Substitutions in a nanobody designed against CheX

A phenylalanine on a helix stood out at this site on CheX, a chemotaxis phosphatase from Hydrogenimonas thermophila. With nearby leucine, isoleucine and methionine side chains it formed a hydrophobic patch, bordered by acidic residues and a tyrosine. All structures and changes in binding described here came from computation, not experiment.

Target sequence: MKDIIILSVKEYSDIYFSEDIEIVEKIEFEKCKCVKILLSGAKNFFLVLRVSDESLTKMSKKLFGIVNEDMKIDLIKEMLNIIAGNIQTKLNKGYELSLPILCDKCKVKNGLFFKNSILEIAVSIQKQ

Starting nanobody sequence: EVQLVESGGGLVQAGGSLRLSCVASGITLSKAFTAWYRQPPGNERDWVATITDGSTYYADSVKGRFTVSRDNAKNTLYLQMNSLEPEDTATYYCWDGKYGIWGQGTLVTVSS

Predicted starting complex, target first:
Amino acid sequence: MKDIIILSVKEYSDIYFSEDIEIVEKIEFEKCKCVKILLSGAKNFFLVLRVSDESLTKMSKKLFGIVNEDMKIDLIKEMLNIIAGNIQTKLNKGYELSLPILCDKCKVKNGLFFKNSILEIAVSIQKQ
Amino acid sequence: EVQLVESGGGLVQAGGSLRLSCVASGITLSKAFTAWYRQPPGNERDWVATITDGSTYYADSVKGRFTVSRDNAKNTLYLQMNSLEPEDTATYYCWDGKYGIWGQGTLVTVSS
Repeated sequence: MKDIIILSVKEYSDIYFSEDIEIVEKIEFEKCKCVKILLSGAKNFFLVLRVSDESLTKMSKKLFGIVNEDMKIDLIKEMLNIIAGNIQTKLNKGYELSLPILCDKCKVKNGLFFKNSILEIAVSIQKQ
Repeated sequence: EVQLVESGGGLVQAGGSLRLSCVASGITLSKAFTAWYRQPPGNERDWVATITDGSTYYADSVKGRFTVSRDNAKNTLYLQMNSLEPEDTATYYCWDGKYGIWGQGTLVTVSS
């Protein structure tokens, strides 16, 4: 599972920003958005994505030249859809994805942390 | 293979209307983060409009005049352009949010 998540996040960063992304030990989020998506299959679990507000600002500027709070919400939801879709495909076990929903916790106890010049993100798994 | 093909550009008088089309293959637009950009002659490519799974967004310069929409049955993205001004003269490009690819563009010329 960990390797599948890492590969899926690296593919996202390469496609959208033409930049590799590194695993880091920890990120302390001062301000972030959180989204989660349910993967339903052999074992049901939530994939949880947290992105710093600074990263969402950089993403919005680079992709669209504007910064808008509703667009940040749509961006993080779409980012999670893409990463979860990559994970779903790599699992290749008939998992189904829910719609992404917002969550309200920026503190991450257990998860994978990724950083490059644009992105500061955390990806974690939660039991349903 | 993912491919985007724009059409519907042409010459139109100021105040007129045009509808641009972007036909996609290899991707389902109903699930994609897709956008219209334009490149005025001699200038950089500018963002125009974005459609997501549930929302639409517009650059200030086109808000109220342009409408982005999607026809899932035809896998086609549209840009309805009303009240056209000479400043809208540009090559218009469709952009795919999942694969980061561009169409070839369609030229819109607005005469006074």

In the starting model, the binder's Phe33, Trp47, Thr50 and Trp95 gathered around that phenylalanine, target Phe64, while framework Tyr37 hydrogen-bonded to the backbone of target Leu63. The binder's CDR2 loop met target Asp74 through Thr52, Ser55 and Tyr57. In CDR3, the backbones of Gly97 and Lys98 hydrogen-bonded to target Tyr16. Each candidate was made from, and compared with, the best design so far, called the incumbent.

The first candidate changed binder Phe33 to Arg and was predicted to bind far more weakly. This CDR1 ring had rested against target Phe64, Asp74, Leu75 and Glu78, and with arginine the model could not place the binder reliably. The nearby acids might seem to invite a positive charge, but losing a flat, nonpolar surface beside Phe64 and Leu75 probably mattered more.

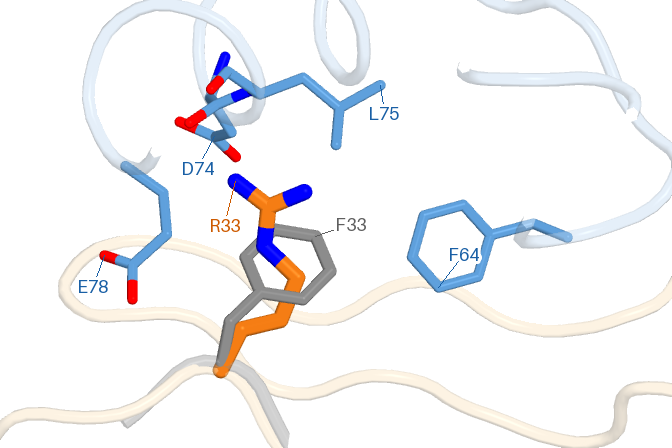
Binder Phe33 to Arg, laid onto the earlier pose, with the old side chain in gray, the new one in orange and target Phe64, Asp74, Leu75 and Glu78 in blue. These views use one predicted model apiece and draw its polar contacts as dashes; the text counts only contacts that most of the models share.

Changing binder Tyr57 to Phe was predicted to impair binding. The tyrosine had lain against target Asp70, Met71 and Asp74, hydrogen-bonding to Asp74 and the backbone of Asp70. The variant's pose was uncertain, but phenylalanine lacks only the hydroxyl, which suggested that this group's hydrogen bonding was useful.

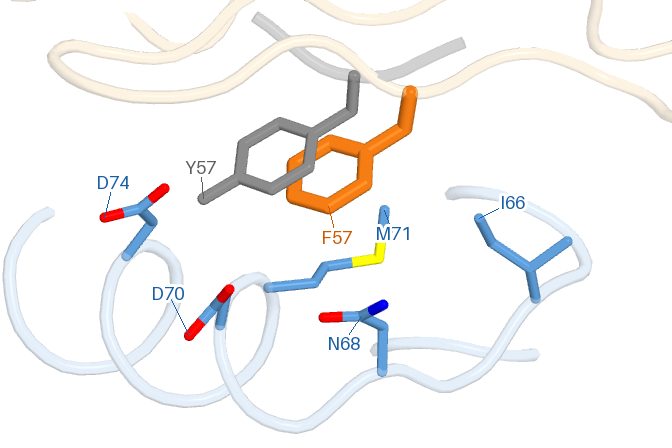
Binder Tyr57 to Phe, beside target Ile66, Asn68, Asp70, Met71 and Asp74.

Binder Tyr57 to Asp gave a much poorer predicted binder, with no dependable pose. The substitution removed the ring as well as the hydroxyl, and presumably brought a negative charge close enough to target Asp70 and Asp74 to be repelled.

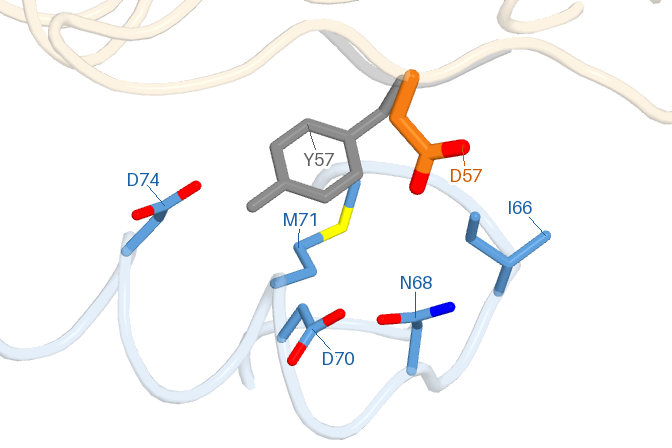
Binder Tyr57 to Asp, overlaid on the earlier pose, with target Ile66, Asn68, Asp70, Met71 and Asp74.

Nearby in CDR2, Ser55 to Tyr was predicted to be deleterious. Serine had hydrogen-bonded to target Asp74, and the tyrosine's contacts could not be established. Its hydroxyl sits much farther from the backbone, so it may have overshot the partner that serine reached.

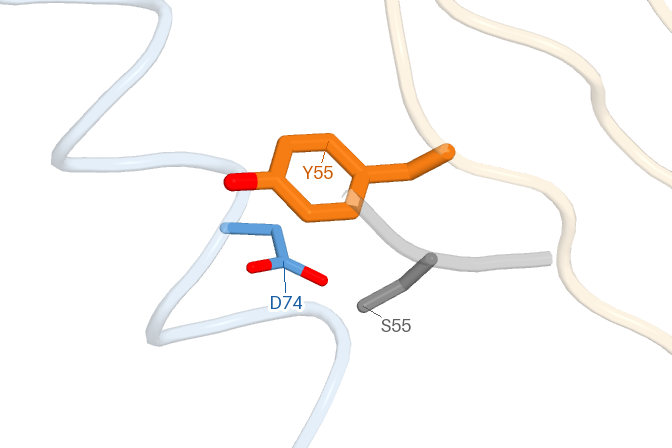
Binder Ser55 to Tyr, next to target Asp74.

A candidate combining binder Phe33 to Tyr with Ser55 to Gly was less likely to bind, by the model. It added a polar group to a ring in partly hydrophobic surroundings and removed the serine hydroxyl near target Asp74. The pose was unresolved, and either change or both could have been responsible.

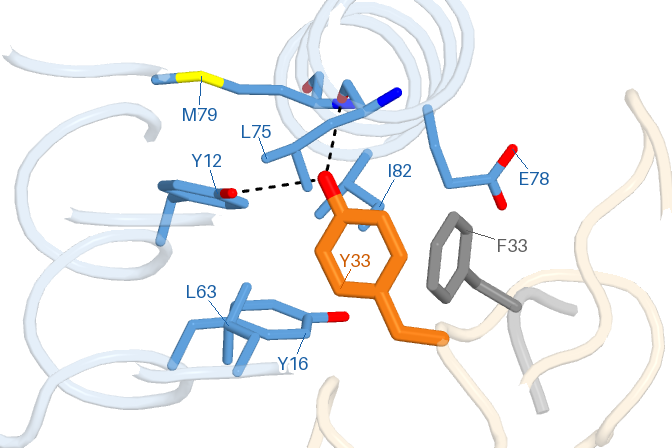
Binder Phe33 to Tyr, among target Tyr12, Tyr16, Leu63, Leu75, Glu78, Met79 and Ile82.

Binder Phe33 to Ile, together with Tyr57 to Glu, was predicted to impair binding severely. Both aromatic rings were gone, and no trustworthy complex emerged. Isoleucine may have fitted poorly against target Phe64, and glutamate may have been repelled by target Asp70 and Asp74, but the effects could not be separated.

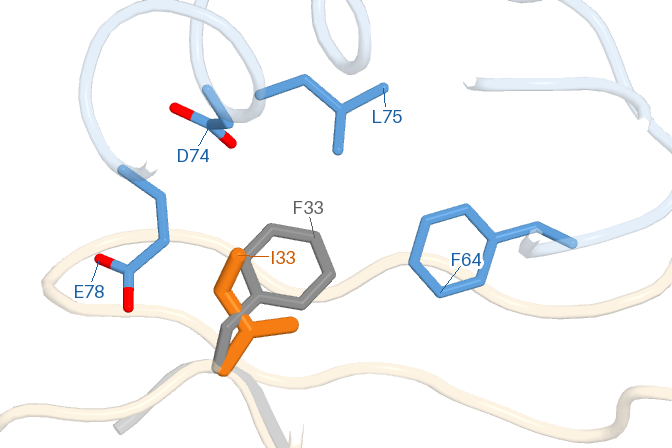
Binder Phe33 to Ile, superposed on the earlier pose, with target Phe64, Asp74, Leu75 and Glu78.

With Tyr57 changed to Ser, the nanobody was predicted to bind much more weakly, and its placement was again doubtful. Serine kept a hydroxyl but was probably too short to reproduce the tyrosine's hydrogen bonds or cover target Met71. A large loss at this position therefore did not require an added negative charge.

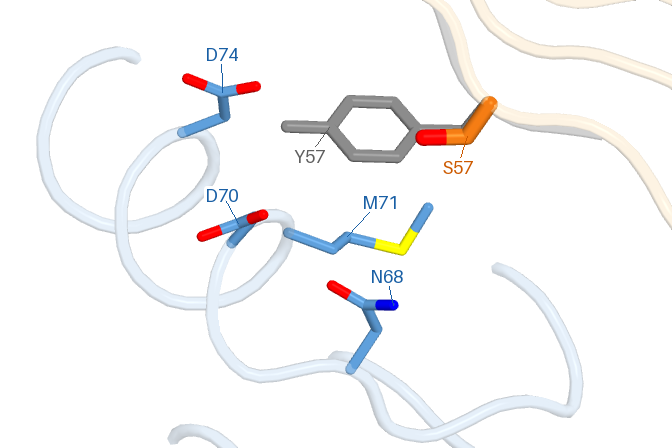
Binder Tyr57 to Ser, laid onto the earlier pose, with target Asn68, Asp70, Met71 and Asp74.

In CDR3, Trp95 to Tyr made a poorer predicted binder. Tryptophan had pressed against target Phe64, and the smaller, more polar tyrosine may have covered it less well. The model offered no firm pose against which to check this.

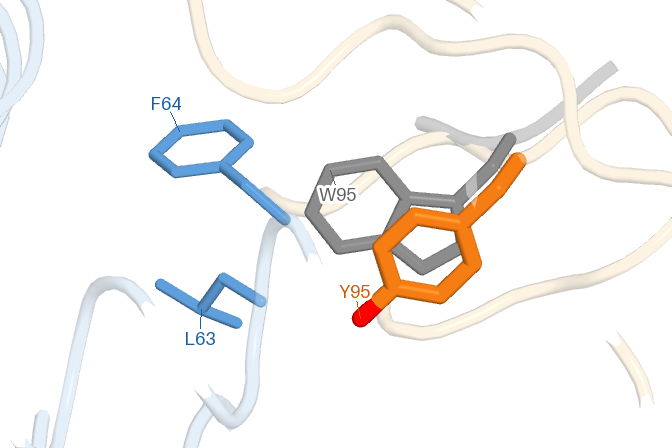
Binder Trp95 to Tyr, near target Leu63 and Phe64.

Farther along CDR3, Gly100 to Asn was predicted to improve binding. Glycine had made no lasting contact, whereas asparagine lay against target Ile15 and Tyr16 and hydrogen-bonded to the Ile15 backbone. Binder Tyr57 also picked up contact with target Asn68. The new side chain appeared to put an idle position to use, and this candidate became the incumbent.

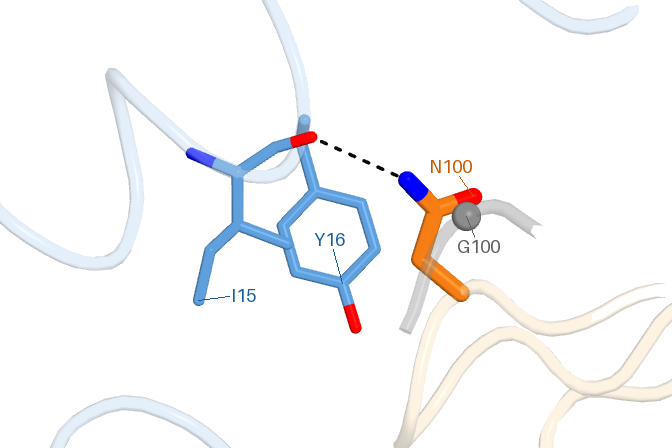
Binder Gly100 to Asn, beside target Ile15 and Tyr16.

On that background, binder Phe33 to Ala was predicted to be strongly deleterious. No reliable pose was found, but a methyl group could hardly have filled the ring's space among target Phe64, Asp74, Leu75 and Glu78. Since alanine adds neither charge nor bulk, the result pointed to a need for the ring itself.

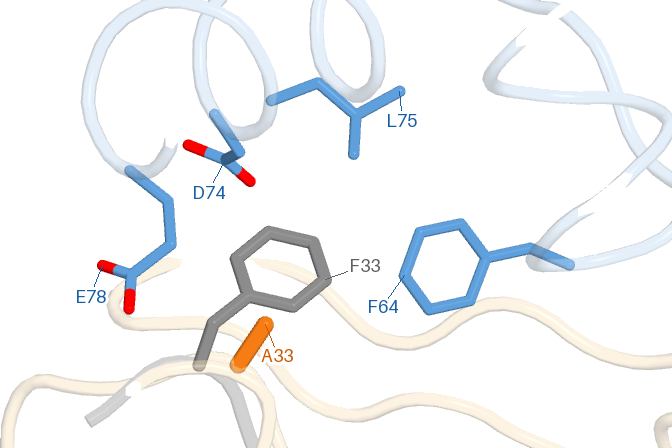
Binder Phe33 to Ala, with target Phe64, Asp74, Leu75 and Glu78.

Binder Ser55 to Asn yielded a better predicted binder. In the incumbent, serine only grazed target Asp74, while asparagine formed a hydrogen bond with it. The slightly longer side chain probably brought a donor within easier reach of the carboxylate. Asn55 was carried forward alongside Asn100.

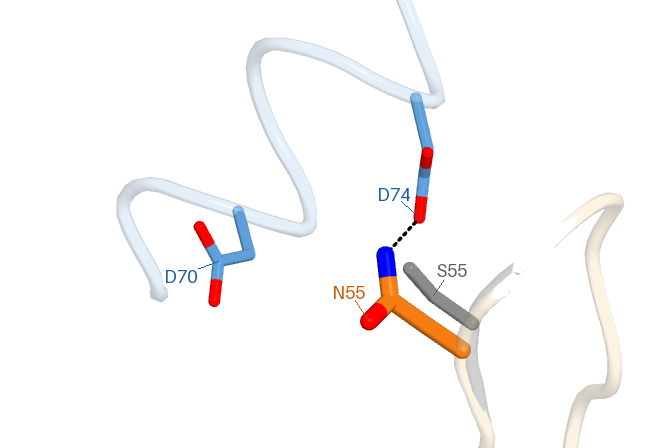
Binder Ser55 to Asn, near target Asp70 and Asp74.

Binder Phe33 to Arg came up again on the new incumbent and was far less likely to bind, by the model. As before, the ring's packing against target Phe64 and Leu75 gave way to an uncertain pose. The added asparagines evidently did not make up for it.

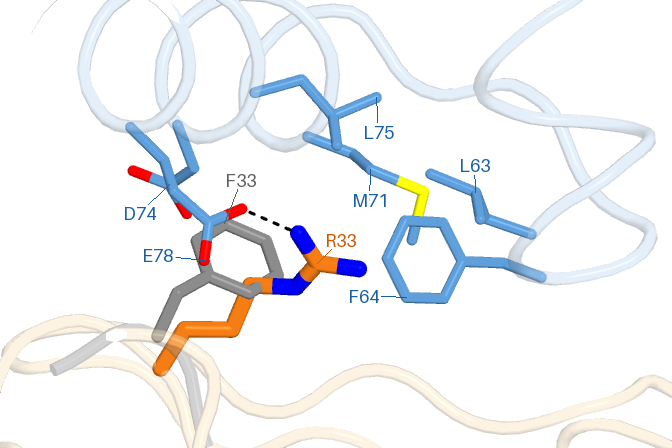
Binder Phe33 to Arg, among target Leu63, Phe64, Met71, Asp74, Leu75 and Glu78.

Changing binder Asn55 to Tyr was predicted to weaken binding greatly. The ring leaned on target Asp70, but the hydrogen bond to Asp74 vanished, and binder Tyr57 stopped packing against Asp74. Contact with one acid seemed a poor exchange for a hydrogen bond to the other, in line with the earlier tyrosine at this position.

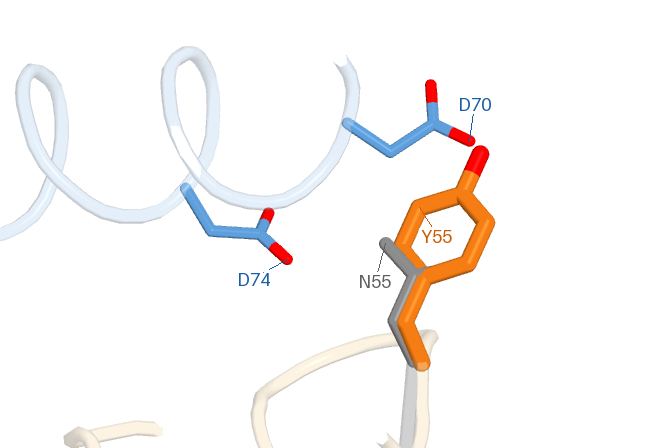
Binder Asn55 to Tyr, with target Asp70 and Asp74.

Binder Asn55 to His was predicted to be roughly neutral. Histidine also touched target Asp70, but it preserved the hydrogen bond to Asp74. Elsewhere, binder Ala32 gained contact with target Glu78, and Tyr57 again lost its packing against Asp74. The retained hydrogen bond plausibly explained why histidine fared better than tyrosine. The incumbent kept Asn55.

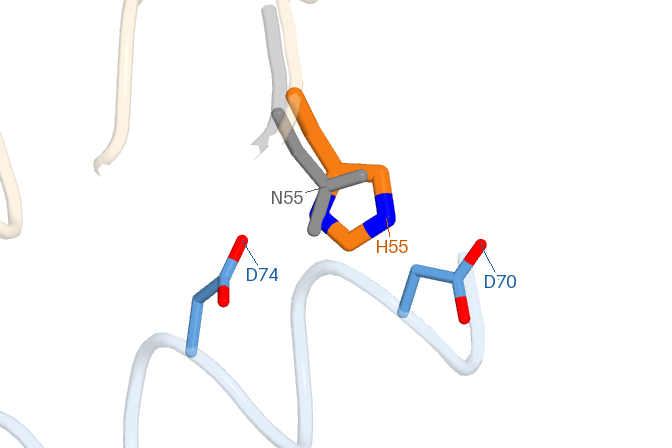
Binder Asn55 to His, with target Asp70 and Asp74.

With Gly97 changed to Val in CDR3, the nanobody was predicted to bind far more tightly. The backbone hydrogen bond to target Tyr16 persisted, and binder Trp95 now also lay against Tyr16. However, binder Asn100 lost its hydrogen bond to target Ile15, and binder Tyr57 its packing against target Asp74. These contacts alone did not explain so large a gain. Valine allows fewer backbone conformations than glycine and may have steadied the loop in a suitable shape. Val97 joined Asn55 and Asn100 in the incumbent.

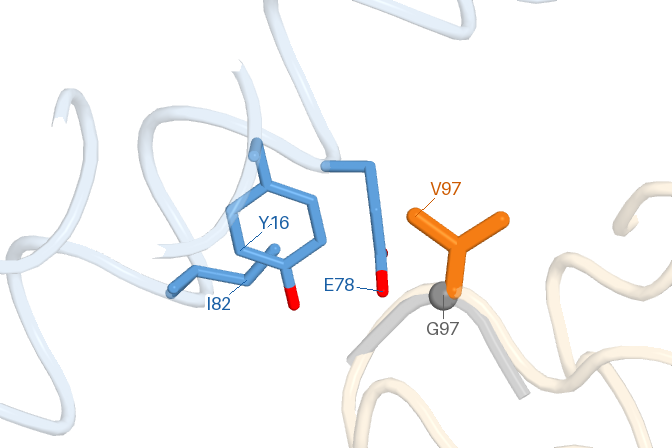
Binder Gly97 to Val, near target Tyr16, Glu78 and Ile82.

Binder Tyr57 to Gly produced a far poorer predicted binder. In the incumbent, the tyrosine covered target Ile66, Asp70 and Met71 and hydrogen-bonded to Asp74 and the backbones of Asp70 and Met71. Glycine held none of these contacts. Binder Lys98 gained packing and a backbone hydrogen bond with target Glu78, apparently too little to compensate.

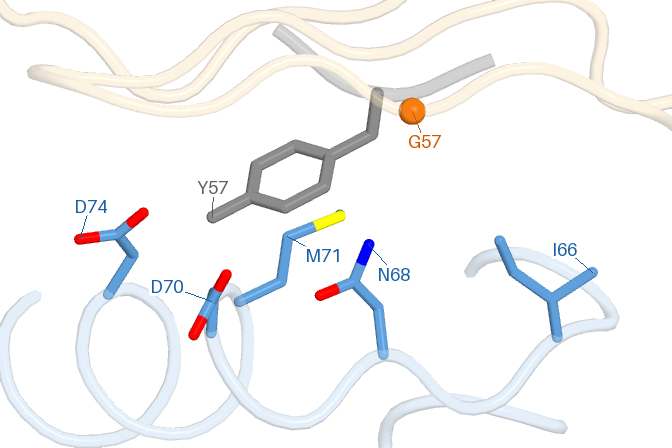
Binder Tyr57 to Gly, with target Ile66, Asn68, Asp70, Met71 and Asp74.

Lys31 to Arg in CDR1, paired with Lys98 to Tyr in CDR3, was predicted to be beneficial. Lys31 had had no consistent partner, whereas arginine reached target Leu99. Tyr98 kept the lysine's backbone hydrogen bond to target Tyr16 and its contact with Ile82, and spread onto Glu78 and Asn81. Binder Val97 also came against Glu78. The broader side chains probably covered more of the target, though neither substitution could be credited alone. Both were kept.

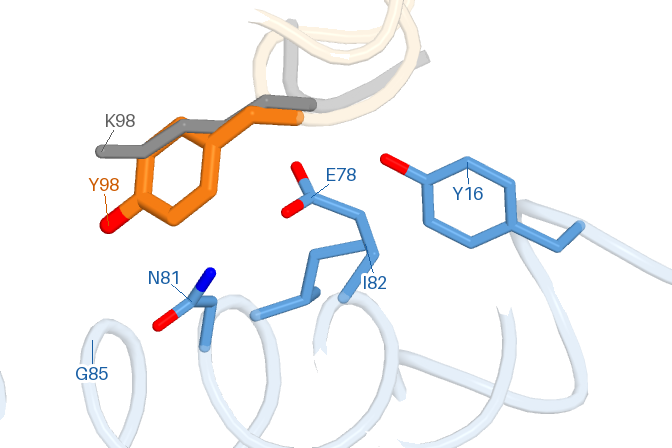
Binder Lys98 to Tyr, among target Tyr16, Glu78, Asn81, Ile82 and Gly85.

That candidate was the best overall. It carried Lys31 to Arg, Ser55 to Asn, Gly97 to Val, Lys98 to Tyr and Gly100 to Asn. Its interface was modelled with confidence, and it was predicted to bind far more tightly than the starting design.

Final nanobody sequence: EVQLVESGGGLVQAGGSLRLSCVASGITLSRAFTAWYRQPPGNERDWVATITDGNTYYADSVKGRFTVSRDNAKNTLYLQMNSLEPEDTATYYCWDVYYNIWGQGTLVTVSS

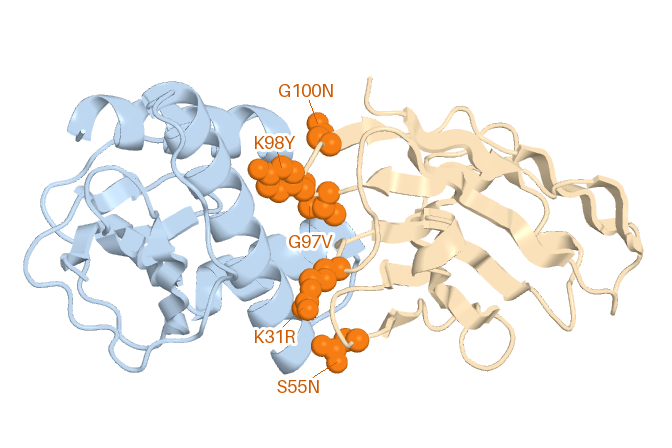
The whole final complex, with the target in pale blue, the binder in pale orange and the side chains that differ from the start as orange spheres.

Taken together, the predictions favored an aromatic core around target Phe64, with phenylalanine at binder position 33 and tryptophan at 95. Binder Trp47 and Tyr37 also met this patch but were never varied. At the acidic edge, the predictions favored tyrosine at binder position 57, where both ring and hydroxyl seemed to count, and a compact hydrogen-bond donor at 55, either asparagine or histidine, facing target Asp74. Near target Ile15 and Tyr16, they preferred valine at binder position 97 and asparagine at 100 over glycine. Binder Arg31 and Tyr98 were favored as a pair that widened the interface.

The changes to avoid, by the model, were shrinking the rings at binder positions 33, 57 and 95, putting tyrosine at 55, and trading the rings at 33 or 57 for charged side chains, even where a neighboring acid made a positive charge look attractive. The predicted gains came from keeping the aromatic core intact and building around its edges.